The target is large ribosomal subunit protein uL22.

Target sequence: MEAKAIAKYVRMSPMKVKIVLDLIRGKNVNEAFAILQYTPKDAAVVINKVLKSAVANAENNFNLDGNRLYVSEAYAGQGPTLKRFQPHAQGRAFSIKKRSSHITVIVKERD

Starting minibinder: PPPGFPVDLSDPQAVFDWIFEGMPLDPDDPDVIELVRDSVYGFLLDFIDPDDFDEAKAEEIVQRVLEYLRENQ

The predicted pose of the binder on its target:
């Protein structure tokens, strides 16, 4: 039994996201949260939310034991390169050609 | 839904669920507010020509998604 969470269109390049995902793949979730807490990257903040959601799904929807969960899959798909977005005095300014990611985290119980 | 969109843009739950699968998010967390805004804008810009992009309408969609999250806490 596995639980998944996905955040799409995250405004970070897949390379930056993948570096942090590599740190947590295969780890038990308590260790993964600790790694993310001490990782000083913007991607760690978003990945922490995705992991937290996957764990909540496992506990709430499948009654799995959070102390037995590990990160079975963690990957980033390439999202669209965001187009230039010109401010109109009140809007947000976007950088030209900002990469985006679709972040997936899947957790399972260990045997 | 408008041609070329996978969901009805007037339905904030459909927009949220398309972008964030299995993600119960706290709409009072400033990091979540920024994440939702950025991801909704990215979603819209994937389907809308930048020359036709209306930031005021995009922000309305963002606010409806955030309101939906607040009502379903």
């Amino acid at each position: 039994m596995e639980a998944k969470a996905i955040a799409k269109y995250v405004r970070m390049s897949p390379m930056k996201v993948k570096i942090v995902l590599d740190l947590i793949r295969g780890k038990n979730v308590n260790e993964a949260f600790a790694i993310l807490q001490y990782t000083p990257k913007d991607a760690a903040v978003v990945i922490n939310k995705v992991l937290k959601s996957a764990v909540a799904n496992a506990e709430n929807n499948f009654n799995l034991d959070g102390n037995r969960l590990y990160v079975s899959e963690a990957y980033a798909g390439q999202g669209p390169t965001l187009k230039r977005f010109q401010p109109h005095a009140q809007g947000r300014a976007f950088s030209i050609k900002k990469r985006s990611s679709h972040i997936t985290v899947i957790v399972k119980e260990r045997d | 839904p408008p041609p070329g969109f996978p969901v009805d843009l007037s339905d904030p739950q459909a927009v949220f669920d398309w972008i964030f699968e299995g993600m119960p998010l706290d709409p009072d967390d400033p990091d979540v507010i920024e994440l939702v805004r950025d991801s909704v804008y990215g979603f819209l810009l994937d389907f809308i020509d930048p020359d036709d992009f209306d930031e005021a309408k995009a922000e309305e969609i963002v606010q409806r998604v955030l309101e939906y999250l607040r009502e379903n806490q």

Every structure and binding outcome described here is computed, and none is measured in an experiment.

Problem: The first round makes binder edits M23Q, Y41M and F53M. Loop residue M23 nestles among target I6, A7, K49, V50 and S53, Y41 in helix 2 has no steady partner, and loop residue F53 touches target F85. What happens?

Solution: Predicted affinity is far lower, so the start remains the best design so far. No reliable pose emerges. Polar glutamine may suit M23's largely nonpolar surroundings badly, but the edits cannot be separated.

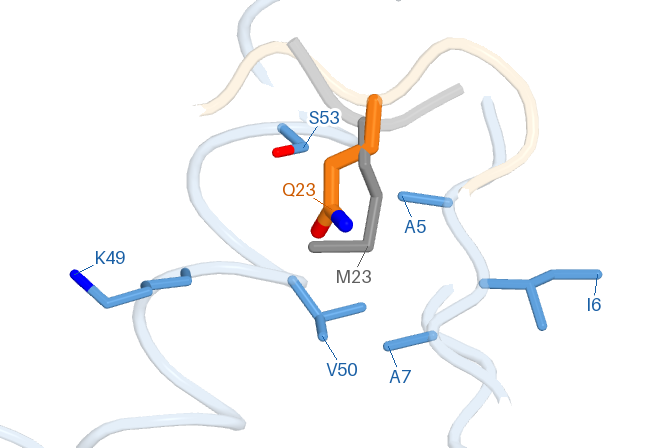
M23Q overlaid on the earlier pose near target I6, A7, V50 and S53, with the old side chain gray, the new one orange and target residues blue. Each close-up shows one of several predicted models, with close polar atoms joined by dashes; the description keeps to bonds found in a majority of the models.

Problem: Binder W18, in helix 1, hydrogen-bonds through its backbone to target K8. What does W18F do?

Solution: It is predicted to be beneficial and is carried forward. F18 makes the same backbone bond, so the contacts do not explain why the smaller ring helps.

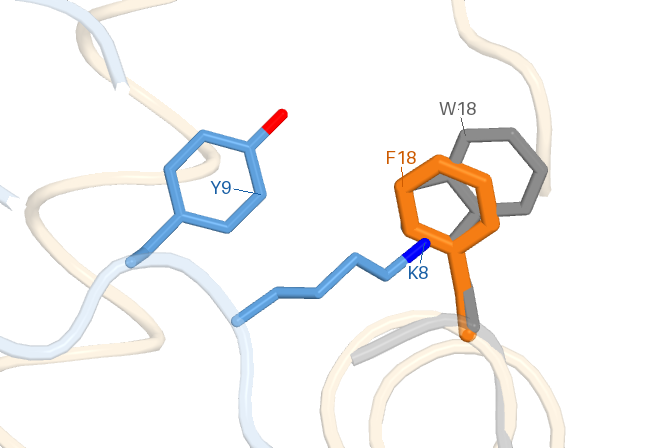
W18F beside target K8 and Y9.

Problem: Binder S39, in helix 2, hydrogen-bonds to the backbone of target K8 and Y9 and rests against Y9. Binder E55, in helix 3, grazes target F85 and P87. How do S39D and E55V fare?

Solution: The variant is a much poorer predicted binder and is dropped. It cannot be placed with confidence. Crowding a charge against the target's backbone could be costly, though E55V may contribute.

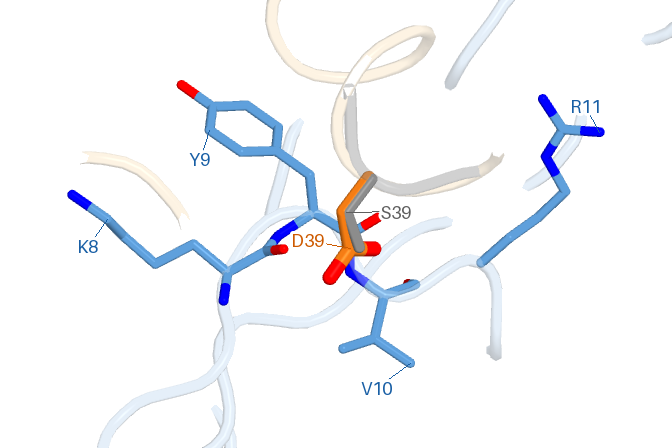
S39D overlaid on the earlier pose beside target K8, Y9, V10 and R11.

Problem: Binder loop residue E21 lies against target I6, their backbones hydrogen-bonded, and F43 in helix 2 touches target Y9. What follows from E21N with F43V?

Solution: The pair is expected to hurt greatly and is discarded. With no dependable pose, this round cannot tell us which edit is responsible.

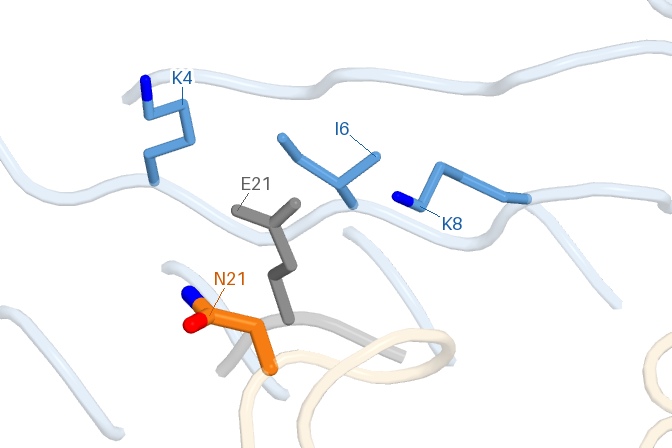
E21N overlaid on the earlier pose near target K4, I6 and K8.

Problem: Now take S39A with F43V. Both old residues touch target Y9, and the serine also bonds to the target's backbone. Do smaller side chains help or hurt?

Solution: They are predicted to bind far worse and are not kept. V43 still meets target Y9, while A39 only brushes target K8 and Y9. Losing the serine's hydrogen bonds and the aromatic ring together may leave too little grip.

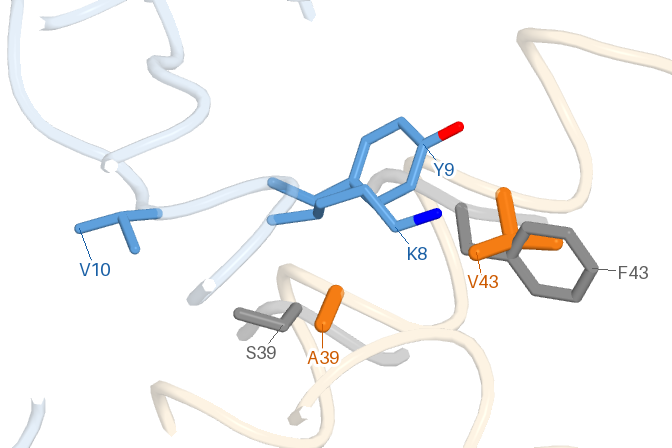
S39A and F43V beside target K8, Y9 and V10.

Problem: Binder D46, in helix 2, hydrogen-bonds to target Y9 and contacts both it and target P80. Does lengthening the side chain with D46E matter?

Solution: Predicted affinity is about the same, and D46 stays. Glutamate keeps those contacts, and binder I19 gains one with target Y9. Either acid apparently reaches.

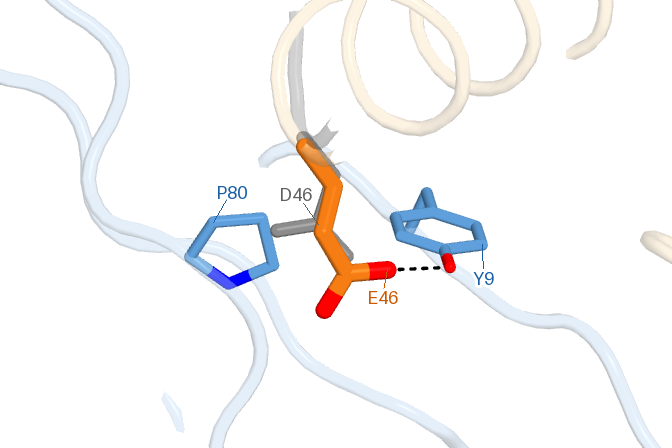
D46E beside target Y9 and P80.

Problem: In the best design so far, Y41 of helix 2 only skims target R11. What about Y41D?

Solution: The edit is predicted to be neutral and is left behind. D41 forms a salt bridge with target R11, but the cost of pulling water off both charges may cancel the gain.

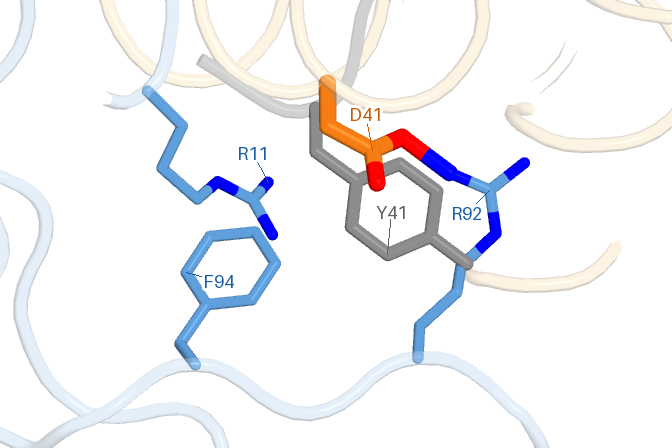
Y41D near target R11, R92 and F94.

Problem: Binder D38, also in helix 2, lies against target R11 and forms a salt bridge with it. What if D38Q removes the charge?

Solution: The variant is predicted to bind about equally well, and D38 remains. Q38 touches target R11 without the bridge, and binder L45 picks up target L82. Either the bridge is worth little or the new contact compensates.

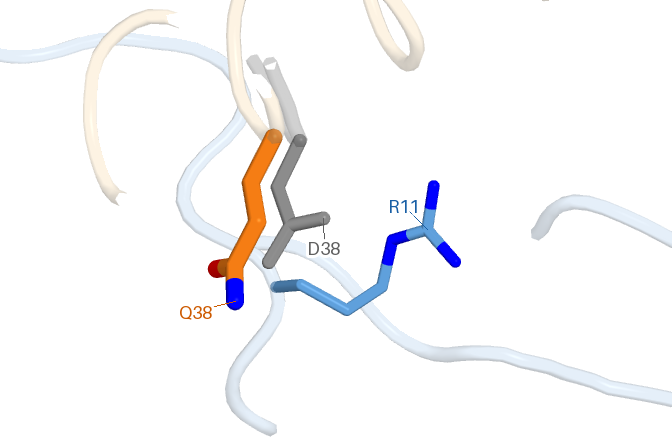
D38Q beside target R11.

Problem: This round makes E21N alone, where the binder's loop pairs its backbone with target I6. What should we expect?

Solution: Predicted affinity is far lower, so E21 stays. No trustworthy pose is found. This edit suffices for a large loss without F43V, perhaps because asparagine favors backbone shapes that disrupt the pairing.

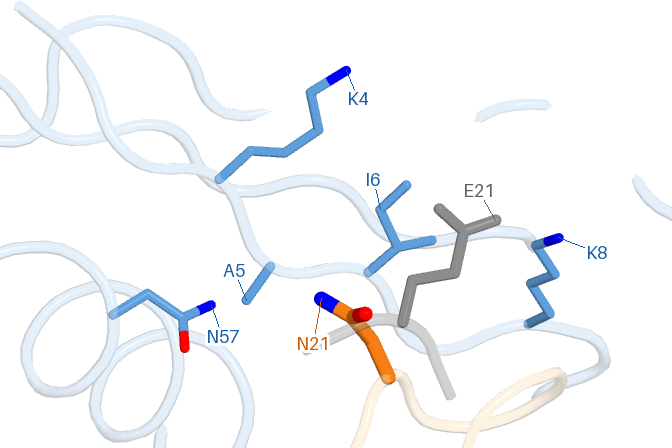
E21N near target K4, I6, K8 and N57.

Problem: Binder S39 sits against target Y9, bonded to the backbone there and at target K8. How does S39Y fare?

Solution: It is predicted to be strongly deleterious and is rejected. The binder finds no convincing placement, plausibly because a bulky ring cannot fit so near the target strand.

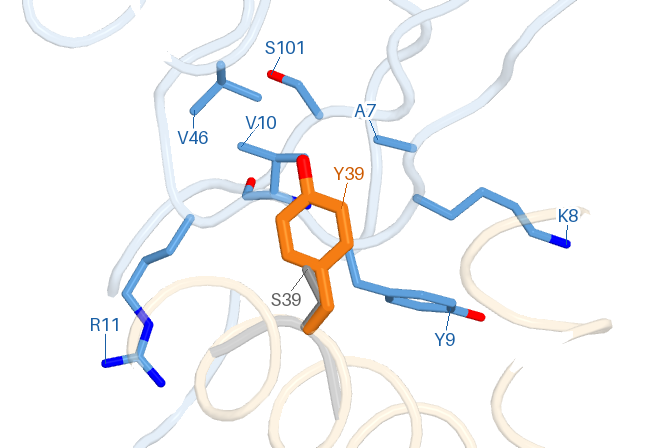
S39Y overlaid on the earlier pose among target K8, Y9, V10 and V46.

Problem: Consider F18Y, S39A and G42I. Binder F18 bonds through its backbone to target K8, S39 bonds to the target strand, and G42 in helix 2 scarcely reaches target Y9 and L82. What is the net effect?

Solution: This is a better predicted binder, and all three edits enter the best design so far. I42 contacts target Y9, R11, P80, L82 and S100, while Y18 keeps the backbone bond. Binder A39 and I19 touch target Y9. The serine's hydrogen bonds disappear, as do binder D46's bond to target Y9 and binder D31's contact with target V45. Isoleucine filling a gap may outweigh these losses, though no edit is isolated.

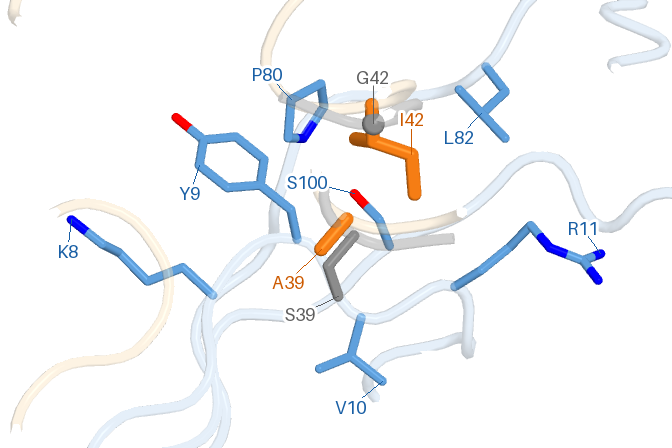
G42I and S39A among target Y9, R11, P80, L82 and S100.

Problem: Binder loop residue P24 leans on target S53, and E55 in helix 3 now lightly touches target Q86 and H88. What do P24Q and E55M bring?

Solution: Predicted affinity is higher, and both are carried forward. Q24 hydrogen-bonds to target N57 and, through its backbone, to target S53, while M55 settles against target H88. Binder E21 and L25 gain contact with target K8 and K49 respectively, while binder I19 and L45 lose their packing against target K8 and F85. Replacing proline frees a backbone NH and methionine adds nonpolar surface, so either could help.

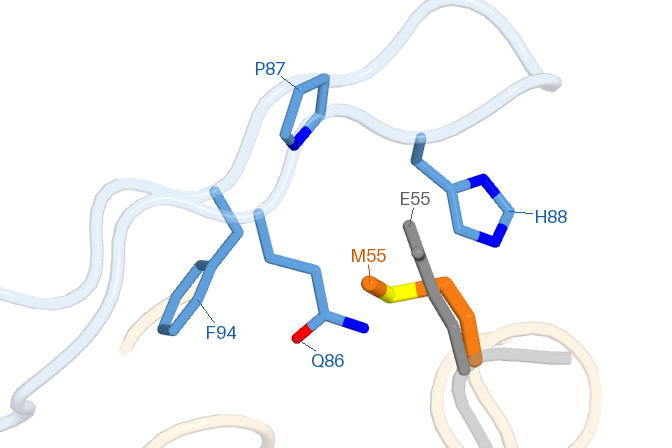
E55M near target Q86, P87, H88 and F94.

Problem: Binder M23 sits between the target's strand at I6 and A7 and its helix at K49, V50 and S53. Neighboring Q24 bonds to target S53 and N57. What comes of M23P with Q24D?

Solution: The variant is predicted to bind much worse and is set aside. Its pose is uncertain. Proline probably cannot fill methionine's space, though the new charge may also matter.

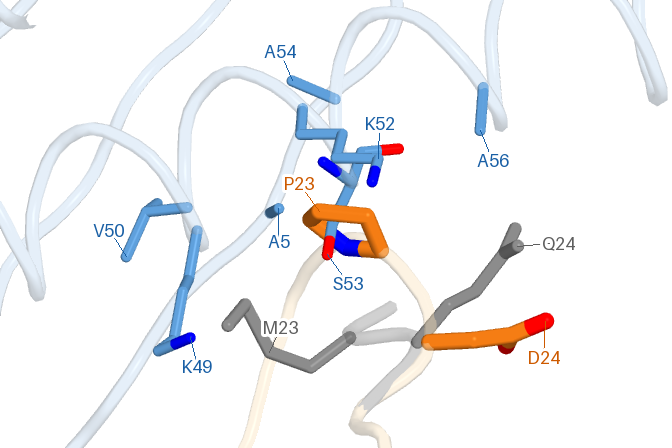
M23P and Q24D overlaid on the earlier pose near target K49, V50, S53 and A56.

Problem: Suppose M23P comes with M55E instead, changing the methionines at that target groove and at target H88. What then?

Solution: Predicted affinity is far lower, and both methionines stay. P23 merely grazes target S53 and N57, and E55 does likewise at target P87 and H88. Binder I19 regains packing against target K8, but binder E21 loses its contact and salt bridge there, and binder G22 loses its bond to target N57. This suggests a disturbed loop, without excluding a cost from M55E.

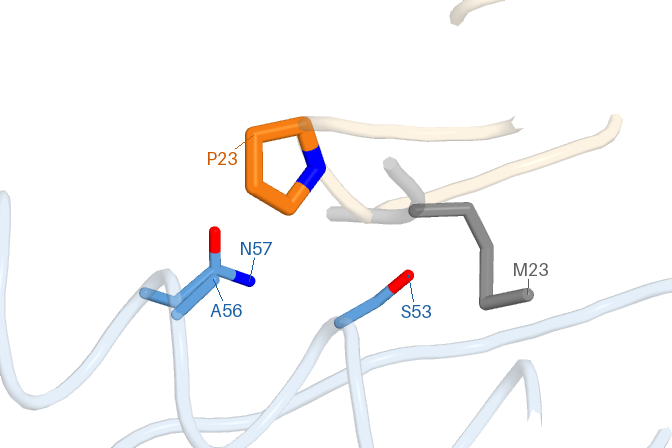
M23P near target S53, A56 and N57, with the old binder overlaid on the new pose.

Problem: Q24P and I42G restore starting residues. Binder Q24 bonds to target S53 and N57, and I42 fills the patch around target Y9 and L82. Does going back matter?

Solution: It is expected to hurt badly, so neither edit is kept. P24 hardly reaches target S53, and G42 hardly reaches target Y9 and L82. Binder L25 loses target K49 and binder D38 its salt bridge, although binder I19 and D46 regain contacts with target K8 and Y9. At least one of Q24 and I42 seems important.

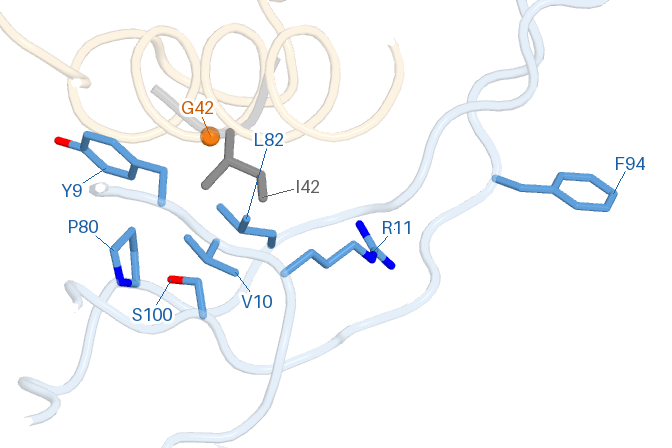
I42G among target Y9, R11, P80, L82 and S100.

Problem: Binder E21 now touches target I6 and K8, with a backbone bond to the former and a salt bridge to the latter. Binder R37, in helix 2, has no lasting contact. How do E21N and R37E fare?

Solution: They give a far poorer predicted binder and are dropped. The pose shifts, neither new residue holds the target steadily, and binder D38 loses its bridge to target R11. E21N is the likelier cause, given its earlier result alone.

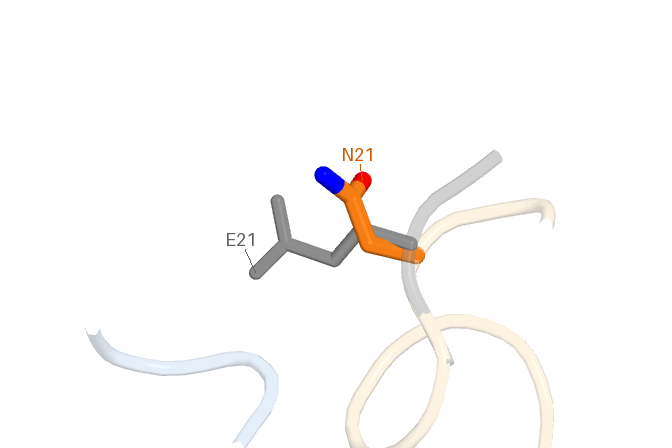
E21N with the old binder overlaid on the new pose and no target residue close enough to draw.

Problem: Binder Q24 bonds to target S53 through its backbone and to target N57 through its side chain. What does Q24T change?

Solution: Predicted affinity holds about level, and Q24 stays. T24 keeps only the backbone bond, while binder L45 and F53 gain target F85 and binder M55 gains target P87. The side-chain bond appears dispensable, or is offset by these contacts.

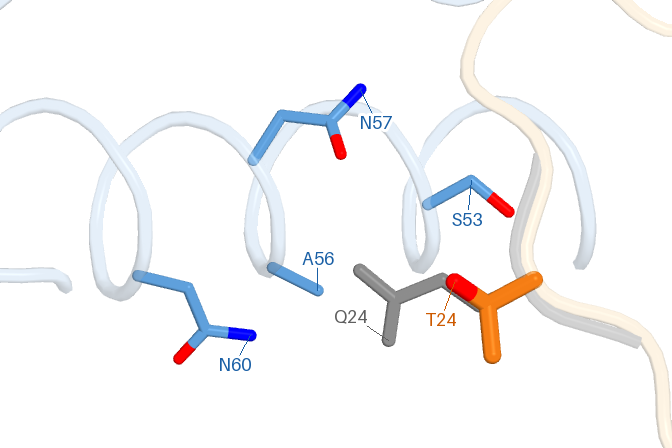
Q24T near target S53, A56, N57 and N60.

The best design overall carries W18Y, P24Q, S39A, G42I and E55M. It is predicted to bind far better than the start, with a confidently modelled interface.

Final sequence: PPPGFPVDLSDPQAVFDYIFEGMQLDPDDPDVIELVRDAVYIFLLDFIDPDDFDMAKAEEIVQRVLEYLRENQ

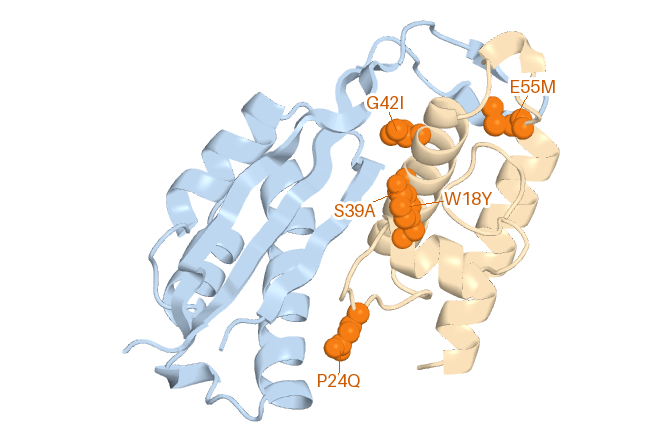
The final complex, with the target pale blue, the binder pale orange and side chains that differ from the start as orange spheres.

So what does this target want? The predictions favor a binder whose backbone at positions 18, 19 and 21 hydrogen-bonds to the target strand at I6 and K8. They favor glutamate at binder position 21, methionine at 23 between the target's strand and helix, and glutamine or threonine at 24, whose backbone can bond to target S53.

Along binder helix 2, the favored combination is a small, uncharged residue at 39, isoleucine at 42 and phenylalanine at 43, all gathered around target Y9. Methionine at binder position 55 adds contact with target H88, though its separate value is untested. Adding or removing a salt bridge to target R11 makes little predicted difference. The clearest things to avoid in the binder are asparagine at 21 and tyrosine at 39. Aspartate at 39, proline or glutamine at 23, valine at 43, and proline at 24 with glycine at 42 also look unfavorable, on the evidence of combined edits.